The site on the bleomycin resistance protein posed a mixed chemical problem. Its loops and helices placed acidic and basic side chains beside hydrophobic ones and exposed backbone groups, so a binder had to fit nonpolar surface while compensating polar groups for the water it displaced.

The target sequence was: MKLQALRPIFYTTELEATIRFYVDILGFELGEKNDDWGWASLFKDAVEIMLAQPNLHTPFEKPVFTGSFYFNTDNVDALWEKLKDNVKICYEIADFEWGMREFAIYDSNGYLLQFGQPMNDLP

The starting binder was a nanobody (VHH): EVQLVESGGGLVQAGGSLRLSCAASGFTVEPQVMDWYRQAPGKQRVVVASIYKGGKLNYSNSVKGRFTISRDNAKNTVYLQMNSLKPEDTAVYYCAANAKDDETGLYIDYWGQGTQVTVSS

Predicted starting complex, target first:
């Protein structure tokens, strides 16, 4: 048996505004949306995430996740140039000792998103 | 020293309008984003509008269509035009900026002191 995919769920009280952030700023595509469940799926290339409104078992006011979401990309510099003026930044693009060129931003709800490319894949 | 100073708050009847201003000073590098947050009594502070360095805007659903964020770069001032005000808009409104800290090179948040908006029915 195998695990087939990982699809994190990001909780939000602002479902429509969050969809707009991911689609219009981050370049995701809206997959499926279900207003009765307060749920949507978003895709970009091989990446899928889900958005959900809070419920009694998963209450939400703000992100409390102390980790981050790290995306590999085949062109971190192009992604940085596309995003850098229209996102909230955690740190600017740089080369790091663990062999990655990366930057970090916050999504519209405050989830930390990192984007990185192995330095041996740089032009 | 970085400073953000809000003004323009006050008491207004429902259906009315107010314009908030945030005068920014002391930044050596243009802020990445300027935000308006609000905090209603007994609630957490939440973002209501954002204007990014690149000119894109973002609004919470509760204010979209009623509030407009704008910027005057010559005055280093960000505005929040609030129309069709409702009692639910009663809150302290805060200006915030995401900007690079010259000492660490990391981006941090800077906050104003806040201005009270009270909307009576």

All structures and binding outcomes described here were predicted by computer, and none came from an experiment. Residues were numbered sequentially along each chain, without an antibody numbering scheme. Each round modified the working design, the best one found up to that point.

In round 1, the replacement N58L in the binder's CDR2 increased predicted affinity. Asn58 had only grazed target Ser108, whereas leucine rested against target Phe21, and binder Tyr52 gained contact with target Ile25. Better nonpolar packing probably outweighed the hydrogen bonds that CDR3 lost to the backbone of target Ile89 and Cys90. Leu58 was carried forward.

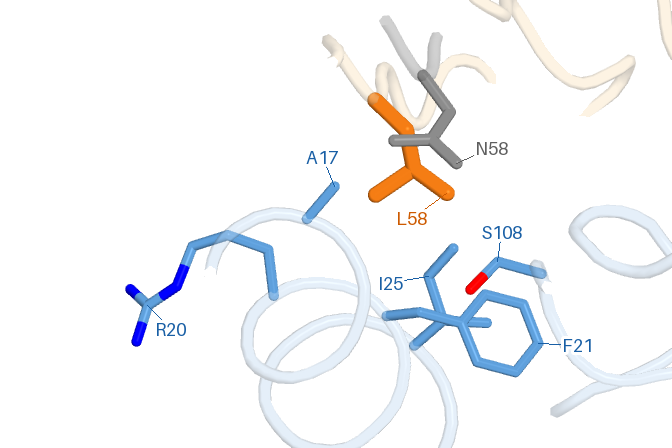
Replacement N58L is shown near target Phe21, Ile25 and Ser108, with the old side chain gray, the new one orange and target residues blue. Dashes in these pictures mark polar contacts in a single prediction; the discussion ignores those that don't recur across predictions.

Round 2 combined K53I, G54Y and Y59F in CDR2 and came out far behind in the prediction. Binder Lys53 had formed a salt bridge with target Asp85, the backbones of Lys53 and Gly54 had hydrogen bonded to that residue, and Tyr59 had brushed target Ala17. The variant could not be placed reliably on the target. Disruption around Asp85 was plausible, but no single replacement could be blamed.

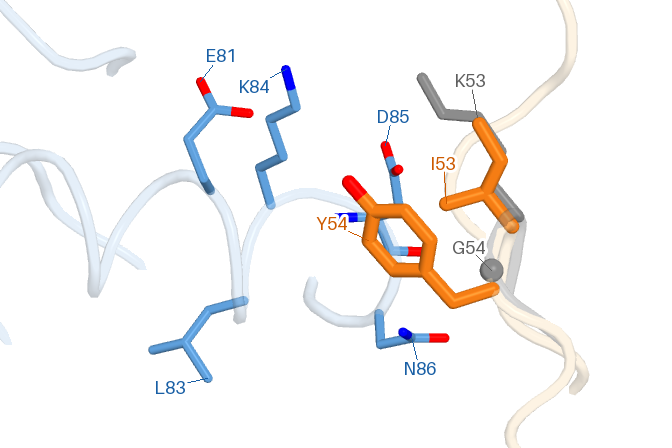
G54Y and K53I are laid onto the earlier design's pose, beside target Lys84, Asp85 and Asn86.

Predicted affinity decreased with Y107M in CDR3 in round 3. The tyrosine had lain against target Ile89 and Glu92 and hydrogen bonded to the latter. Methionine kept the Ile89 contact and reached target Cys90 but no longer engaged Glu92, suggesting that nonpolar contact alone could not substitute for the ring and its hydroxyl.

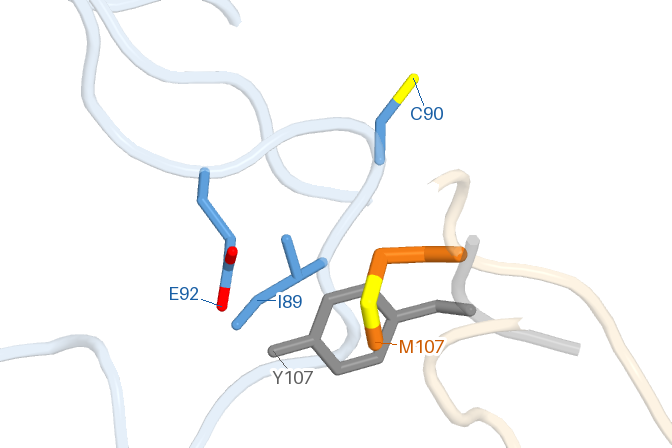
Y107M is shown with target Ile89, Cys90 and Glu92.

Round 4 tested Y52R in CDR2, and predicted affinity fell steeply. Binder Tyr52 had nestled against target Ile25, Asn86 and Val87, while the arginine variant gave no dependable binding geometry. A flexible, charged side chain was probably a poor substitute for a ring on this partly hydrophobic surface.

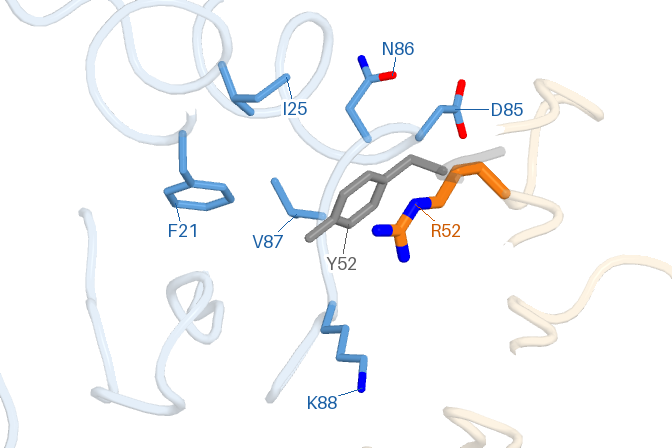
Y52R is shown among target Ile25, Asn86, Val87 and Lys88.

In round 5, L58E in CDR2 with N98E and Y107I in CDR3 finished far behind in the prediction. The original side chains had contacted target Phe21, Lys88 and the Ile89/Glu92 pair, respectively. With no trustworthy model of the new complex, the cause stayed unresolved, although placing a charge beside Phe21 and removing the hydroxyl that bonded to Glu92 were both plausible costs.

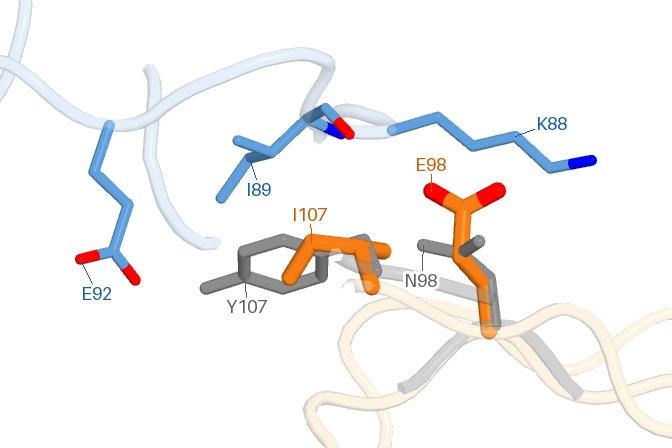
N98E and Y107I are superimposed on the earlier design's pose, near target Lys88, Ile89 and Glu92.

K53M, the sole replacement in round 6, caused a large decrease in predicted affinity. Methionine resembles lysine in length and flexibility but cannot form its salt bridge from CDR2 to target Asp85, and no convincing bound arrangement emerged. This pointed to the positive charge as the important feature, consistent with the result for the variant carrying K53I.

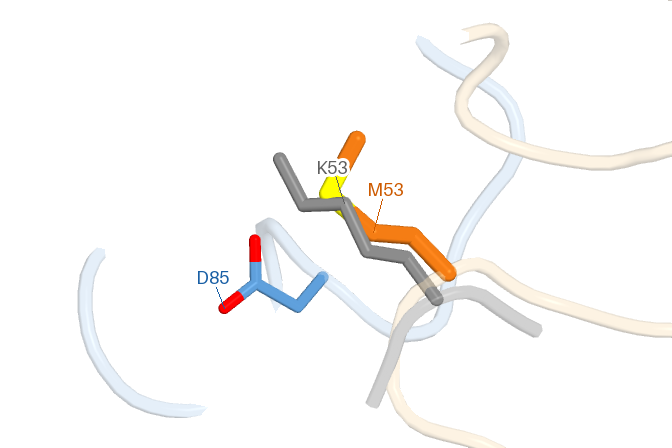
K53M is shown beside target Asp85.

Round 7 joined Q32K in CDR1 to K56I and L58N in CDR2, and predicted affinity decreased. Binder Lys32 gained a salt bridge to target Asp85 but lost glutamine's hydrogen bond to the backbone of target Val87. Ile56 still touched target Ile25 and Asn86 but lacked the earlier hydrogen bonds to target Asp24 and Asn86, while Asn58 gave up target Phe21. The added charge pair apparently did not cover these combined losses.

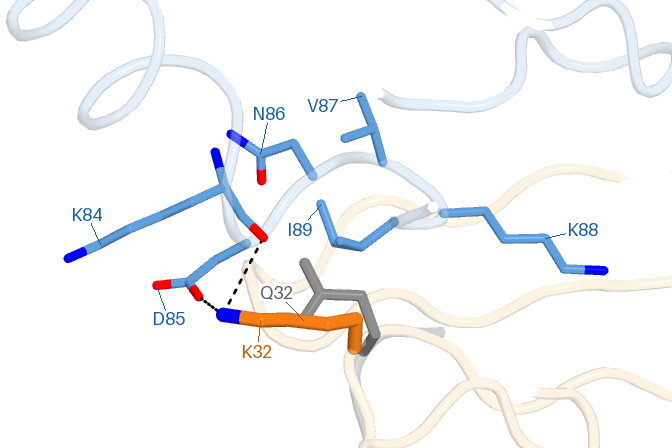
Q32K is shown with target Lys84, Asp85, Val87 and Ile89.

In round 8, N98Q in CDR3 came out ahead in the prediction. Both amides lay against target Lys88, but glutamine, longer by a methylene, also hydrogen bonded to the backbone of target Ile89. Binder Tyr59 and Lys64 gained contacts with target Arg20, while binder Asp109 lost its salt bridge to Lys88 and Lys56 its bond to target Asp24. The extra reach may have helped, although asparagine made the same Ile89 bond in other variants. Gln98 joined Leu58 in the working design.

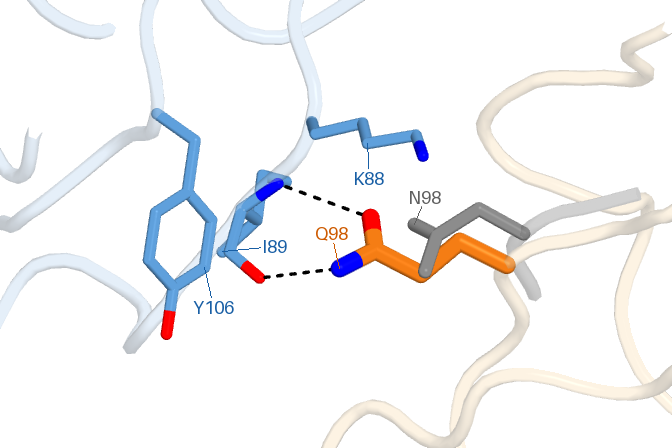
N98Q is shown near target Lys88, Ile89 and Tyr106.

Round 9 introduced L58F in CDR2 with Q98H and D102P in CDR3, and predicted affinity dropped sharply. Phe58 met target Ala17 instead of Phe21, His98 preserved glutamine's contacts, and binder position 102 had no lasting contact before or after. Hydrogen bonds from binder Gln32 to target Lys84 and Val87, and from binder Gly55 to target Asn86, disappeared. A bulkier ring or a stiffer loop might have shifted the fit, but these effects were not separated.

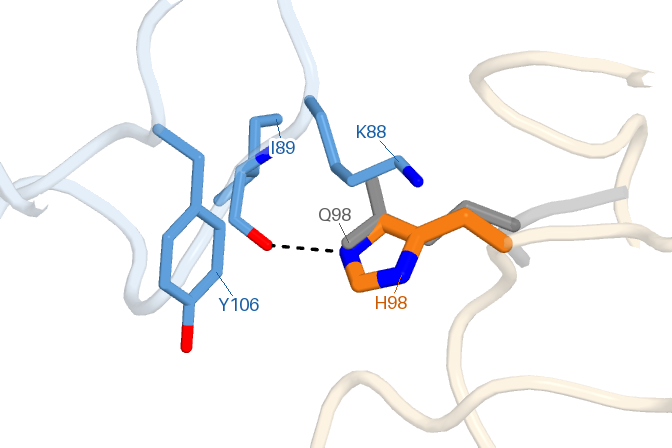
Q98H is shown near target Lys88, Ile89 and Tyr106.

The combination of L58N, Q98N and the CDR3 replacement D109E fell far behind in the prediction in round 10. Asn58 lost contact with target Phe21, and the CDR2 backbone lost hydrogen bonds to target Asn86 and Arg20. Asn98 retained glutamine's contacts, and Glu109 formed a salt bridge with target Lys88. Reversing both earlier gains was the likely cost.

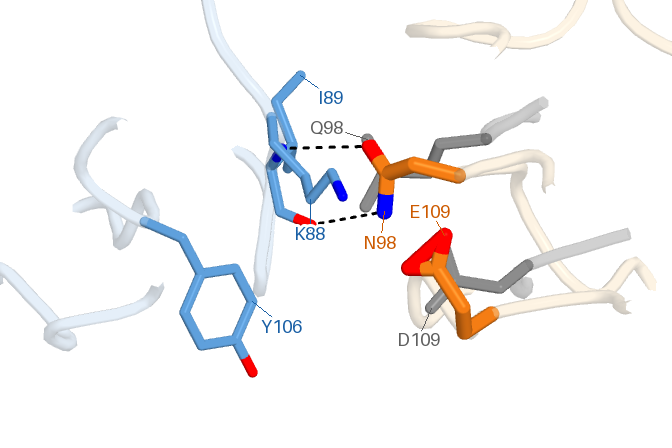
Q98N and D109E are shown with target Lys88, Ile89 and Tyr106.

Round 11 tested D109E alone and left predicted affinity essentially unchanged. The longer acid reached target Lys88, where aspartate had made no persistent contact, but exposed salt bridges often repay little more than the cost of shedding water. The replacement was not kept, and its neutrality implicated the two reversions in the previous round.

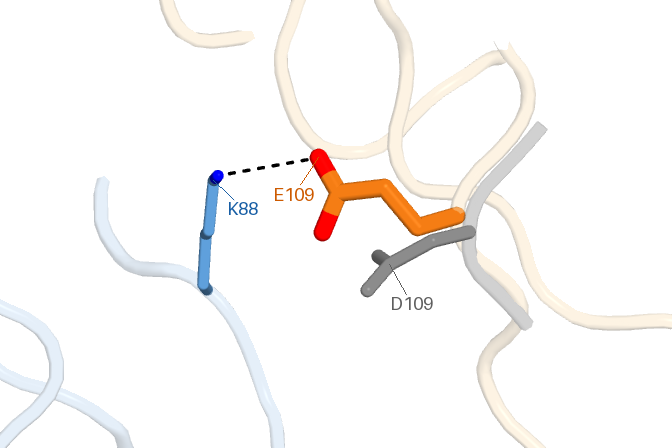
D109E is shown beside target Lys88.

With G54Y alone in round 12, predicted affinity decreased greatly. This CDR2 glycine had shared a backbone hydrogen bond with target Asp85, and the tyrosine variant could not be positioned with confidence. Glycine's small size or unusual backbone freedom probably allowed the loop its close approach.

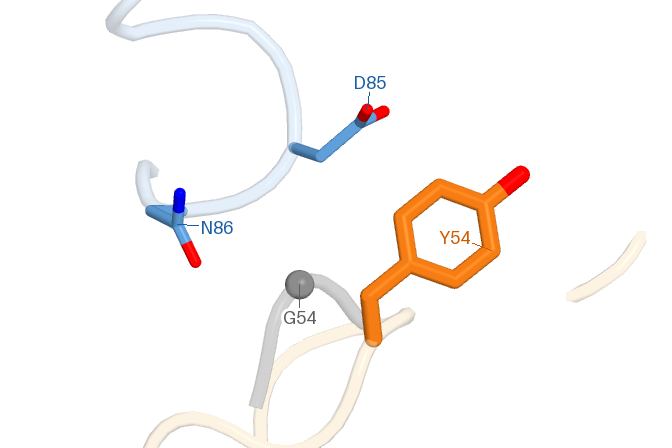
G54Y is shown next to target Asp85 and Asn86.

Round 13 changed all three CDRs with Q32F, G54L and Y107G, and came out far behind in the prediction. No reliable complex was obtained. The replacements removed the amide that had bonded to the backbone of target Lys84 and Val87, the glycine beside target Asp85, and the ring against target Ile89 and Glu92. Any of these could have contributed.

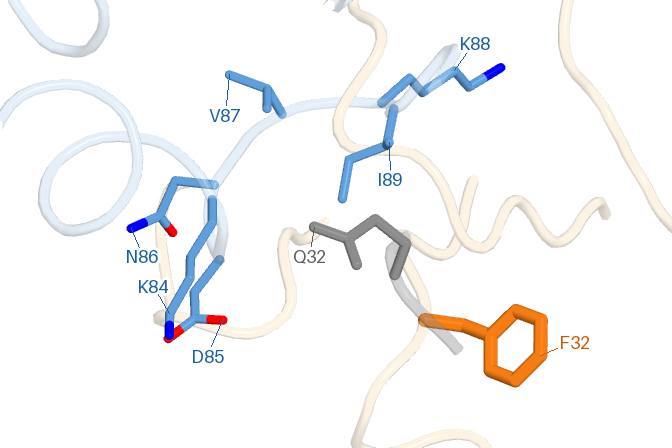
Q32F is laid onto the earlier design's pose, near target Lys84, Val87 and Ile89.

In round 14, E30I and V33S in CDR1 together with D109E increased predicted affinity. Binder position 30 made no stable target contact in either form, Ser33 lay against target Lys88 as valine had, and Glu109 paired with that lysine. Since D109E alone had been neutral, the CDR1 changes probably contributed, perhaps by making the lysine's surroundings more polar, but the contacts did not explain the gain. All three replacements entered the working design.

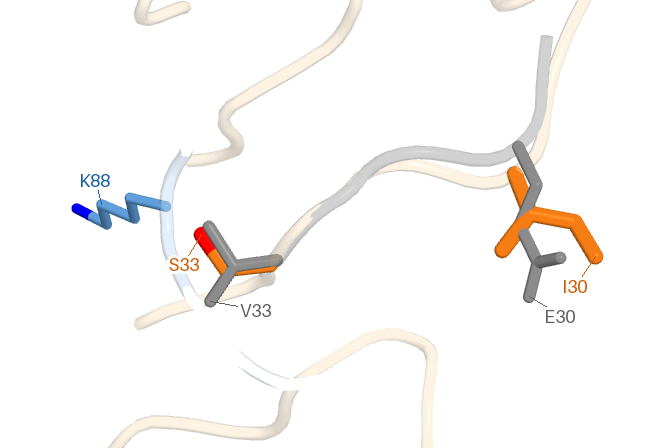
V33S and E30I are shown with target Lys88.

Y107N in CDR3 lowered predicted affinity in round 15. Asparagine still touched target Ile89 but lost tyrosine's packing and hydrogen bond with target Glu92, and several contacts elsewhere rearranged. Together with the methionine result, this suggested that the position needed both reach and a polar tip.

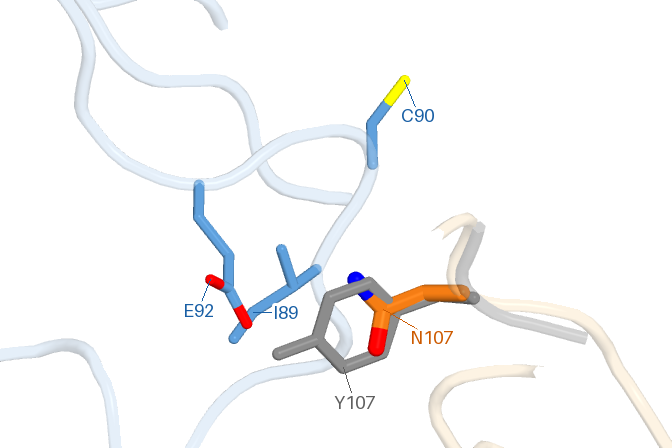
Y107N is shown with target Ile89, Cys90 and Glu92.

Round 16 introduced D35I in CDR1, which trailed the working design in the prediction. Asp35 had formed a salt bridge with target Lys88, whereas isoleucine scarcely reached it. Binder Ser33 also lost its contact with that lysine, and framework Tyr37 its hydrogen bond, so the aspartate appeared to help organize a polar cluster around the charge.

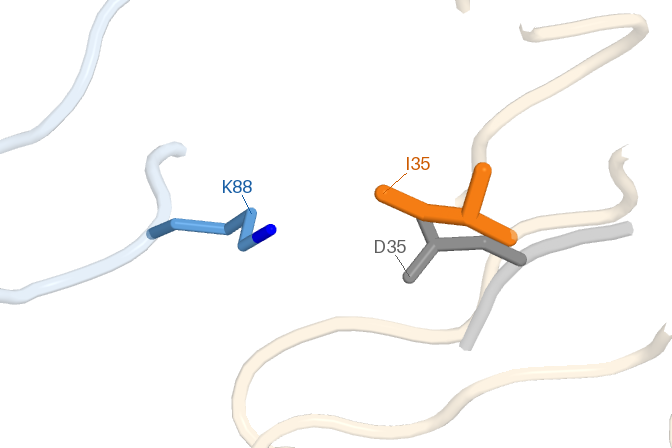
D35I is shown beside target Lys88.

The best design overall was that of round 14, carrying E30I, V33S, N58L, N98Q and D109E. It came out far ahead of the starting nanobody in the prediction, with moderate confidence in its modelled interface.

Its sequence was: EVQLVESGGGLVQAGGSLRLSCAASGFTVIPQSMDWYRQAPGKQRVVVASIYKGGKLLYSNSVKGRFTISRDNAKNTVYLQMNSLKPEDTAVYYCAAQAKDDETGLYIEYWGQGTQVTVSS

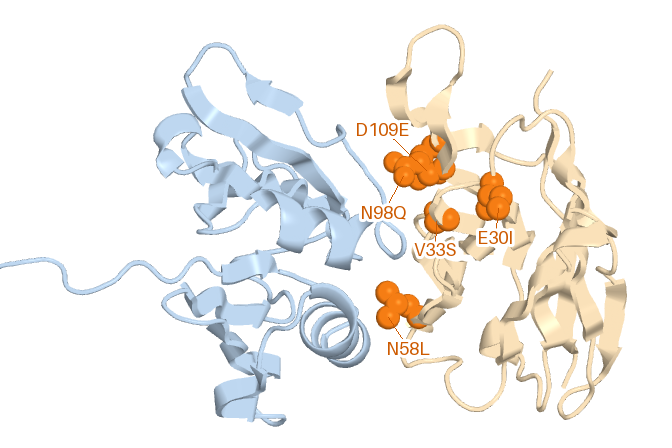
The whole final complex is shown with the target pale blue, the binder pale orange and the side chains that differ from the start as orange spheres.

The predictions favored a binder that closely followed the target segment from Lys84 to Glu92. In CDR2, this meant an aromatic Tyr52 against target Ile25, Asn86 and Val87, a positive Lys53 at target Asp85, and a compact Gly54, with the aliphatic Leu58 extending the interface to target Phe21. Binder Gln32 and Gln98 offered amides to the target backbone, although position 32 was never changed alone. Target Lys88 was best accommodated by an acidic Asp35 with binder Ser33, Tyr37 and Glu109 around it, and target Glu92 by the ring and hydroxyl of binder Tyr107.

The predictions disfavored bulk at binder position 54, arginine at 52, loss of charge at 35 or 53, and loss of the tyrosine at 107. They also gave little reason to count on a new salt bridge by itself, particularly when it came at the expense of existing packing or backbone hydrogen bonds.